# Side-chain swaps in a nanobody against a putative restriction endonuclease

The target is a putative restriction endonuclease domain-containing protein from Cyanophyceae.

Target sequence: MVLQIKPIPKEPIVTWEALPADYVLPDDPVENIQQPSLASALTNALGAAERIQPQMLIGSNFGLVATVNKKIVVKAPDWFYVPQVQPVAADIIRRSYTPNLEGASIAVVMEFLSDTEGGELSVRSTPPYGKLYFYENILKVPTYVTYDDYEPSIEVRCLQNTEYTKISADEHGRYWIPQLELFLGIWQGERLCQTLNWLRWWDKDGNLLLWSSEQVEQEKQRAEQEKQRADLLAAKLRELGVDPDTLS

Starting nanobody, numbered sequentially along its chain: EVQLLESGGGEVQPGGSLRLSCAASGFTFSKSTMSWYRQAPGKQREWVSVILGAGYTDYAESVKGRFTISRDNAKNTLYLQMSSLRAEDTAVYYCAKGLDKWPVPPGEPLDYWGQGTLVTVKP

Predicted complex (target, then binder):
Amino acid sequence: MVLQIKPIPKEPIVTWEALPADYVLPDDPVENIQQPSLASALTNALGAAERIQPQMLIGSNFGLVATVNKKIVVKAPDWFYVPQVQPVAADIIRRSYTPNLEGASIAVVMEFLSDTEGGELSVRSTPPYGKLYFYENILKVPTYVTYDDYEPSIEVRCLQNTEYTKISADEHGRYWIPQLELFLGIWQGERLCQTLNWLRWWDKDGNLLLWSSEQVEQEKQRAEQEKQRADLLAAKLRELGVDPDTLS
Amino acid sequence: EVQLLESGGGEVQPGGSLRLSCAASGFTFSKSTMSWYRQAPGKQREWVSVILGAGYTDYAESVKGRFTISRDNAKNTLYLQMSSLRAEDTAVYYCAKGLDKWPVPPGEPLDYWGQGTLVTVKP
């Protein structure tokens, strides 16, 4: 018998199956208080800008499912976006997402890095699969973002010919995200009494997408300016002998 | 009850074309996700293509550019147009009904499958 070099493993066989009702999802705590805040801020700006539509799914710490070589694989990114999903029944809350069964493929995934776990860039191609391998080879997510809020730094990988390629920032340090038609970048400042290096969105014209709280403050400032103008006009009318309260 | 009946399989030469059909009944076809799967002899079943109720389609990499999924909601029929067929495309092809809404109602099966239609691409 002649010894042969074993062949390199073939591409995995993927099926898109419902997560069994009794499947136990991981219940690990978030790694720090900042990760949920980063995800919430990303979603808030999209909502405040009216860029979220009823058929979209945007999620956080929420299991993405594939069946790979007859075994269920679940990974829960810190933030993800699906452009079109099938509706859910009114009395049911979605607990996982299986692409090509419940809706379209995932368009964007983000992982917020921490110094306690380094698996977000793992290319492990056997169980337990690495996250980078899973997003690149199994889910085939067109855009994969990793964010280190400590440095801070963003890396954006785009899927080209079945492989991720890092893209470069523009002259403002921002990355074009085609699936949302927005730039992603770092903005240092305060939200809800937290001062952080935030991930934020800019539109194609370079305008920052405001959070809902920032929109409210902008409207308050506009209203105060109009009041000041009205007060000046009223004072001028009184100097001319006209009672402004008698005007209709 | 849900019924799915595949047809259109047969023998074909490499480079040839076939069109598979799946007649569907017992559910609201136009709102349902529909899929094609295939199983070669001695191999596990693999996903081929999906079409959502709203018309989004996707394909396994091995068939992208060669196969086209479509549906005719007036006839409750799912199609798979296969072209540039290769020997590795030889398999039993299955029509599958996915979810029309999430999750599956209590007491319903998770997946519904047809009986399959054999496609043989001669070596």
């Amino acid at each position: 018998m002649v010894l042969q070099i074993k062949p390199i493993p073939k591409e995995p066989i993927v099926t898109w199956e419902a997560l069994p009702a009794d499947y136990v999802l991981p219940d690990d705590p978030v790694e720090n208080i900042q990760q949920p805040s980063l995800a919430s801020a990303l979603t808030n700006a999209l909502g405040a800008a009216e860029r979220i539509q009823p058929q979209m799914l945007i999620g956080s710490n929420f299991g993405l499912v594939a069946t790979v070589n007859k075994k269920i694989v679940v990974k829960a990114p810190d933030w993800f976006y699906v452009p079109q999903v099938q509706p859910v029944a009114a009395d049911i809350i979605r607990r996982s997402y299986t692409p090509n069964l419940e809706g379209a493929s995932i368009a964007v995934v983000m992982e917020f890095l921490s110094d306690t776990e380094g698996g977000e860039l793992s290319v492990r191609s056997t169980p337990p699969y690495g996250k980078l391998y899973f997003y690149e080879n199994i889910l085939k997510v067109p855009t994969y973002v990793t964010y280190d809020d400590y440095e801070p730094s963003i890396e954006v990988r785009c899927l080209q010919n079945t492989e991720y390629t890092k893209i470069s920032a523009d002259e403002h340090g921002r990355y074009w995200i085609p699936q949302l038609e927005l730039f992603l970048g770092i903005w240092q400042g305060e939200r809800l009494c937290q001062t952080l290096n935030w991930l934020r969105w800019w539109d194609k014209d370079g305008n920052l997408l405001l959070w809902s709280s920032e929109q409210v403050e902008q409207e308050k400032q506009r209203a105060e300016q109009e009041k000041q103008r009205a007060d000046l006009l009223a004072a001028k009318l009184r100097e001319l002998g006209v009672d402004p309260d008698t005007l209709s | 009850e849900v019924q799915l009946l595949e047809s259109g399989g047969g023998e074909v030469q490499p480079g040839g074309s076939l069109r598979l059909s799946c007649a569907a009944s017992g559910f609201t076809f136009s709102k349902s996700t529909m899929s094609w799967y295939r199983q070669a002899p001695g191999k596990q079943r693999e996903w081929v293509s999906v079409i959502l109720g709203a018309g989004y389609t996707d394909y396994a990499e091995s068939v992208k550019g060669r196969f086209t999924i479509s549906r005719d909601n007036a006839k409750n029929t799912l199609y798979l147009q296969m072209s540039s067929l290769r020997a590795e495309d030889t398999a039993v092809y299955y029509c599958a009904k996915g979810l029309d809404k999430w999750p599956v109602p209590p007491g319903e099966p998770l997946d519904y499958w047809g009986q399959g239609t054999l496609v043989t691409v001669k070596p």

All structures and outcomes here are computed predictions, plausible but untested by experiment.

Trial 1. The starting design, the first baseline, receives S35M in CDR1 and L52I in CDR2. Ser35 grazes target Asn100, and Leu52 rests against target Gly103. The predicted verdict on the pair is worse. No reliable binding arrangement emerges. Longer methionine may crowd its site, or isoleucine's branch near the backbone may fit poorly, but the effects cannot be separated.

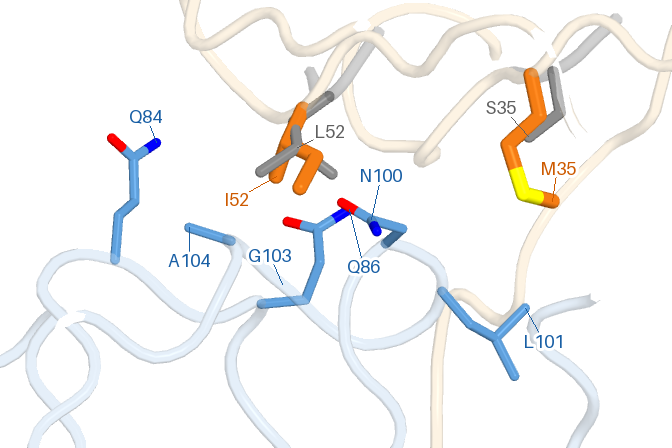
S35M and L52I with target Gln84, Gln86, Asn100, Leu101, Gly103 and Ala104, showing old side chains in gray, new ones in orange and target residues in blue. Here and below, any dashes link polar atoms that lie close in one sampled model; some don't hold up in repeat predictions, and the text doesn't count them.

Trial 2. V104R replaces a CDR3 valine that has no consistent contact with the target. When binding is modelled, the result is a loss relative to the baseline. The variant cannot be placed with confidence, and the contacts offer no explanation.

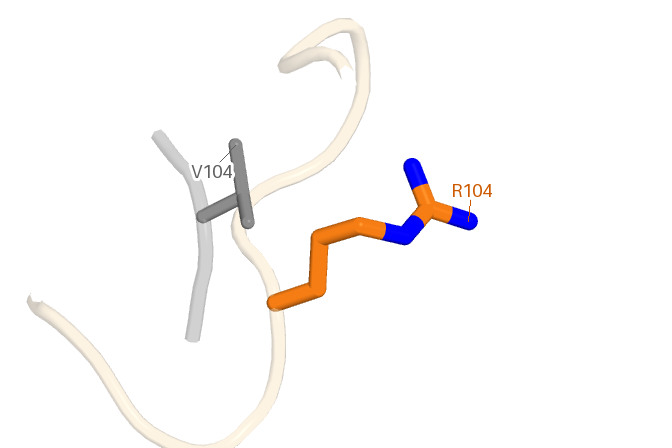
V104R, with the old binder overlaid on the new pose and no target residue near enough to draw.

Trial 3. T33R in CDR1 accompanies L99F in CDR3. Thr33 lightly touches target Gln86, Asn100 and Leu101, while Leu99 lies against that same leucine. On evaluation, this binder is predicted to bind more weakly than the baseline. Its position is uncertain. Both swaps add bulk near target Leu101, where room may be limited.

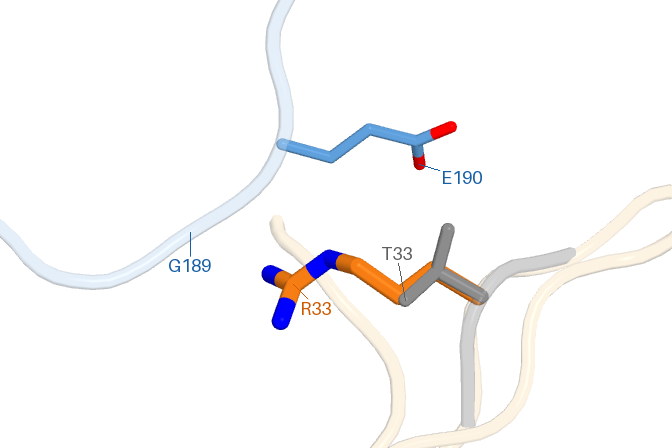
T33R with target Gly189 and Glu190, the old binder overlaid on the new pose.

Trial 4. G53S and A54S add hydroxyl groups to CDR2, where Gly53 just reaches target Gln86 and Ala54 brushes target Gln84. The computed effect on target engagement is an improvement over the baseline, and both swaps are kept. Each serine hydrogen-bonds to the corresponding glutamine, suggesting that these amides reward polar partners. Elsewhere, binder Leu99 gains contact with target Ala18, and binder Tyr56 loses its hydrogen bond to the side chain of target Ser105.

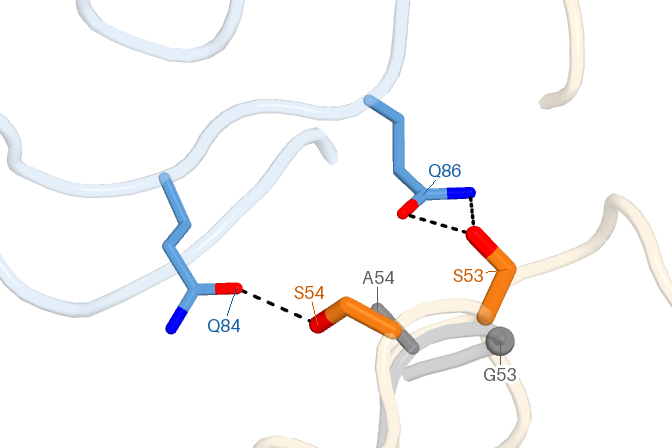
G53S and A54S with target Gln84 and Gln86.

Trial 5. W102S and V104R both alter CDR3. Trp102 lies against target Leu19, Ser96 and Glu102, and Val104 skims target Ala18 and Ala21. Relative to the baseline, the variant is predicted to bind far worse. It finds no dependable pose. Serine cannot replace the broad indole surface, a plausible cause, although the arginine may contribute.

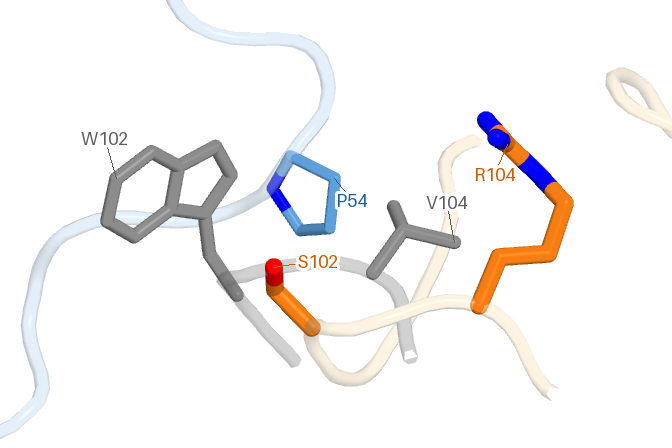
W102S and V104R with target Pro54, the old binder overlaid on the new pose.

Trial 6. S53Q changes the CDR2 serine that hydrogen-bonds to target Gln86, and P105E changes a CDR3 proline with no regular partner. With these swaps, the binder is expected to bind more tightly, and it becomes the baseline. Gln53 bonds to target Gln86 through its own backbone, while Glu105 only brushes target Ala21. These contacts do not explain the gain, and neither swap can be credited alone.

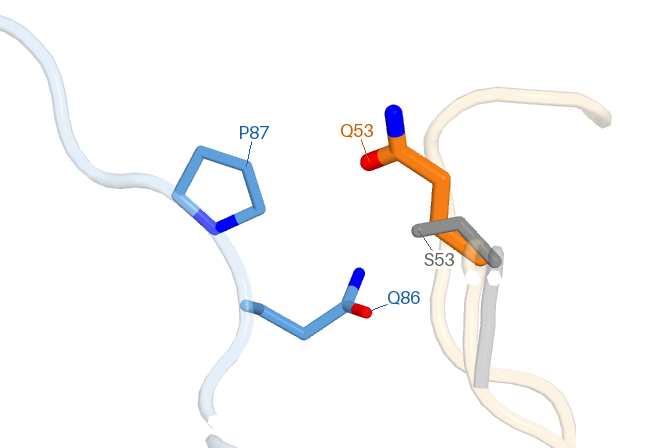
S53Q with target Gln86 and Pro87.

Trial 7. S32R in CDR1 is paired with P106A in CDR3. Ser32 grazes target Gln86, and Pro106 sits against target Ala21 and Asp22. The predicted verdict is far worse than the baseline. No convincing complex results. Alanine may give up both proline's packing and its restraint on the loop, or arginine may be too large beside target Gln86.

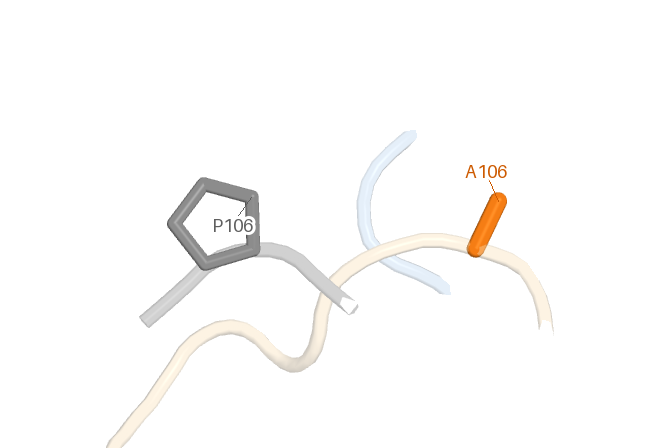
P106A, with the old binder overlaid on the new pose and no target residue near enough to draw.

Trial 8. D58K reverses the charge of a CDR2 aspartate hydrogen-bonded to target Ser105, and W102F shrinks the CDR3 ring now resting on target Ile92. Modelled binding shows a large loss relative to the baseline. The new contacts cannot be assigned reliably. Lysine cannot accept a hydrogen bond as aspartate does, and phenylalanine covers less surface than tryptophan, so either could be responsible.

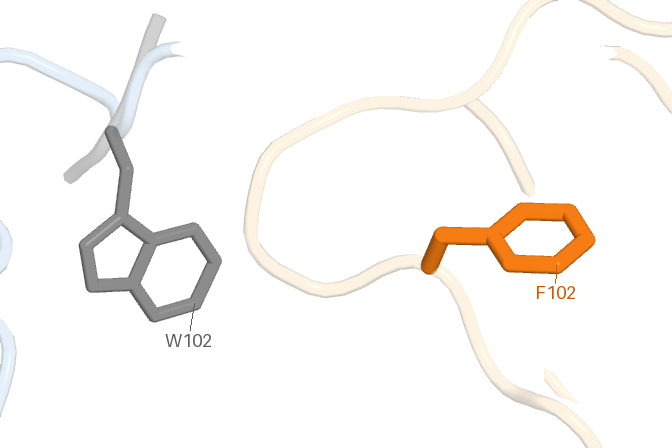
W102F, with the old binder overlaid on the new pose and no target residue near enough to draw.

Trial 9. D111Q replaces a CDR3 aspartate that makes no lasting target contact. On evaluation, this binder is predicted to bind more strongly than the baseline, and the swap is carried forward. Gln111 hydrogen-bonds to the backbone of target Trp16, probably helped by its longer reach and an amide that can donate as well as accept. The gain comes despite binder Leu99 losing its packing against target Leu101, and binder Trp102 against target Ile92.

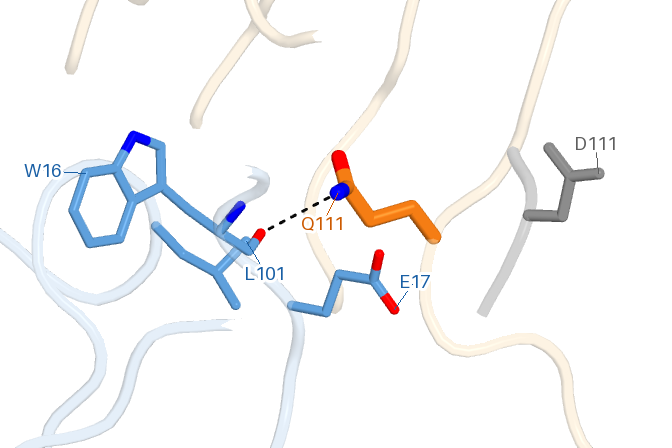
D111Q with target Trp16, Glu17 and Leu101.

Trial 10. L52Y in CDR2 is combined with W102F in CDR3. Leu52 nestles against target Gln86, Gly103 and Ala104, and Trp102 against target Leu101 and Glu102. Computed target engagement is greatly reduced relative to the baseline. The binder sits differently, with Tyr52 skimming target Pro83 and Gln84, and Phe102 meeting target Gln53 and Pro54. Tyrosine may overfill the leucine's site. W102F again falls under suspicion, but is not isolated.

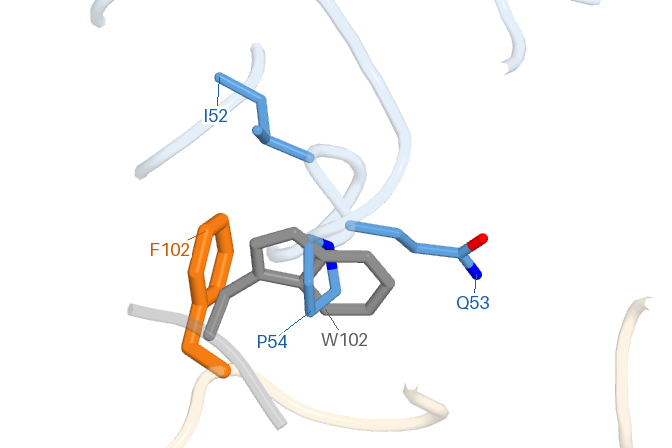
W102F with target Ile52, Gln53 and Pro54, the old binder overlaid on the new pose.

Trial 11. V104R is made in the current CDR3, where Val104 leans on target Ala18 and shares a backbone-to-backbone hydrogen bond with target Ala21. Relative to the baseline, the variant is predicted to bind better, and the swap is kept. Arg104 only grazes target Ala21 and Ile92. However, binder Trp102 gains packing against target Ile92 and Arg94, and binder Pro103 shifts from target Ala21 to Ala18. The benefit seems to come from reseating the loop. The contrast with trial 2 suggests that it depends on swaps adopted since.

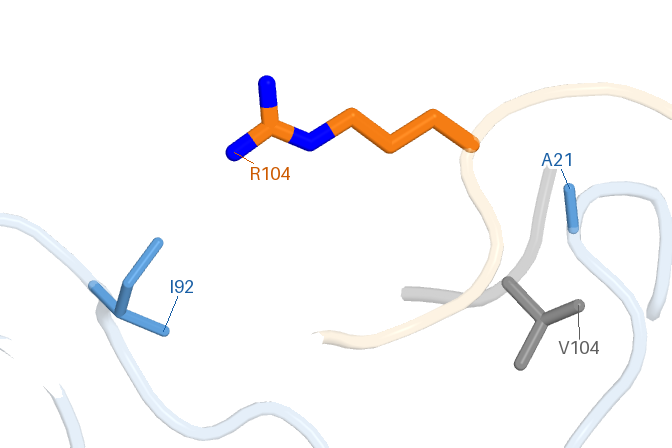
V104R with target Ala21 and Ile92, the old binder overlaid on the new pose.

Trial 12. E105V replaces the CDR3 glutamate that brushes target Ala21. With this swap, the binder is expected to bind less tightly than the baseline. Valine makes the same light contact, but binder Gln111 loses its hydrogen bond to the backbone of target Trp16. Branching close to the main chain may change the loop's shape enough to disturb that bond.

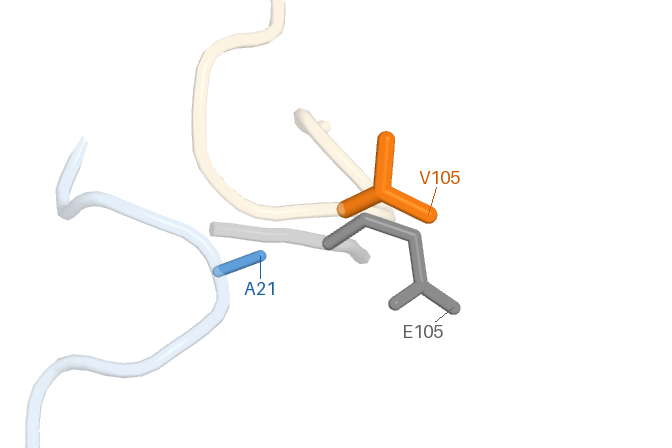
E105V with target Ala21.

Trial 13. W102P and L110P put prolines into CDR3. Trp102 spreads across target Val88, Ile92, Arg94 and Glu102, and Leu110 rests on target Ala18 and Pro20. The predicted verdict is far worse than the baseline. No trustworthy pose remains. Each proline removes nonpolar surface and a backbone hydrogen-bond donor, so both packing and loop shape probably suffer.

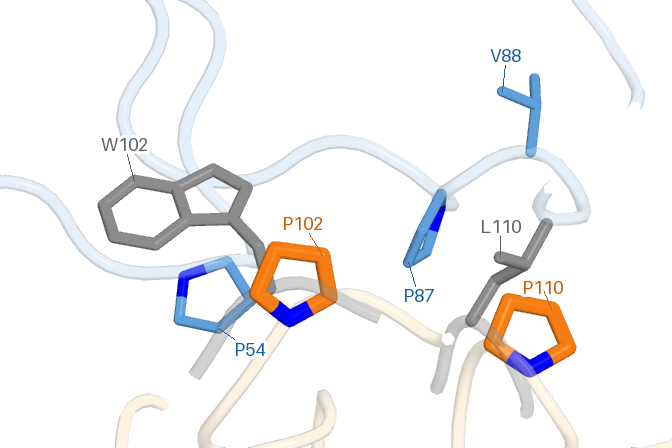
W102P and L110P with target Pro54, Pro87 and Val88, the old binder overlaid on the new pose.

Trial 14. E105F puts an aromatic ring in place of the CDR3 glutamate lightly touching target Ala21. Modelled binding shows approximate parity with the baseline, which retains Glu105. Phenylalanine likewise only skims that alanine. Its tolerance suggests that valine's drawback lies in shape rather than lost charge.

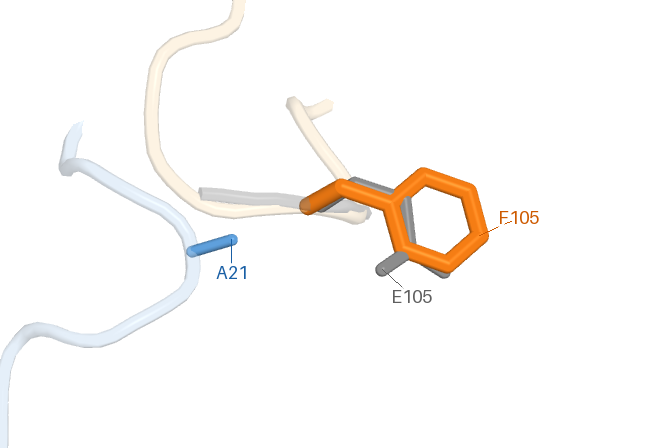
E105F with target Ala21.

Trial 15. Y56L replaces a CDR2 tyrosine that lies against target Gln84 and Ala104 and hydrogen-bonds to the backbone of target Ser105. On evaluation, this binder is predicted to bind far more weakly than the baseline, so Tyr56 stays. The variant has no well-defined placement. Leucine lacks both the flat ring and the hydroxyl, and either or both may be needed here.

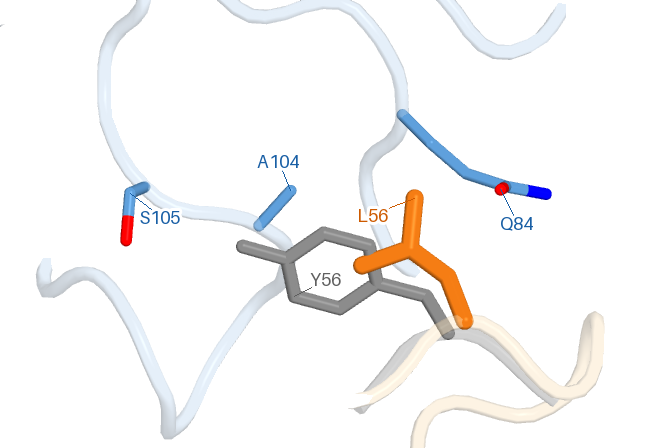
Y56L with target Gln84, Ala104 and Ser105.

The best design is that of trial 11. It carries G53Q, A54S, V104R, P105E and D111Q, and is predicted to bind far better than the start.

Final sequence: EVQLLESGGGEVQPGGSLRLSCAASGFTFSKSTMSWYRQAPGKQREWVSVILQSGYTDYAESVKGRFTISRDNAKNTLYLQMSSLRAEDTAVYYCAKGLDKWPREPGEPLQYWGQGTLVTVKP

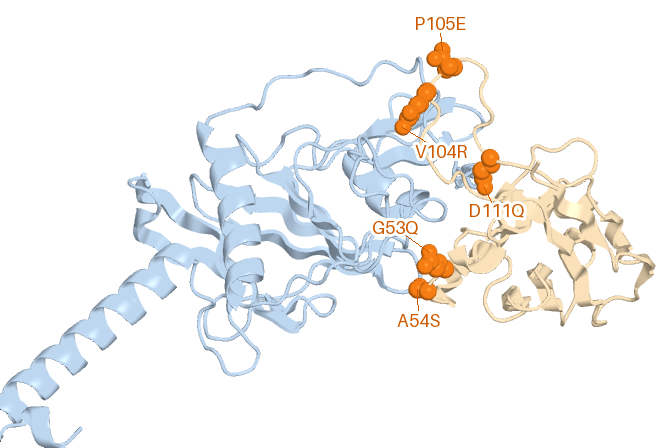
The whole final complex, with the target pale blue, the binder pale orange and side chains differing from the start as orange spheres.

The predictions favor a binder that grips this target's loops with both CDRs and framework. In CDR2, the clearest preference is for Tyr56, combining aromatic packing with a hydrogen bond. Paired swaps also support a moderately sized Leu52, polar residues at 53 and 54 facing target Gln86 and Gln84, and Asp58 as an acceptor for target Ser105. In CDR1, Lys31 and Thr33 hydrogen-bond to target Gln86.

In CDR3, the predictions favor a broad Trp102 against target Val88, Ile92, Arg94 and Glu102, nonpolar Pro106 and Leu110 along target Ala18 to Asp22, and an amide at 111 reaching the backbone of target Trp16. Of these, only Gln111 is tested alone. Arg104 is favored only alongside the earlier retained swaps, and position 105 accepts glutamate or phenylalanine better than valine. Framework Tyr37, Gln44, Trp47, Val50 and Glu61 add contacts, mainly with target Ile13 to Trp16 and Asn100, though none is varied.

The predictions disfavor leucine at binder position 56 and, with the uncertainty of paired swaps, shrinking Trp102, adding bulk at 32, 33, 35, 52 or 99, reversing the charge at 58, removing Pro106, or placing proline at 102 or 110.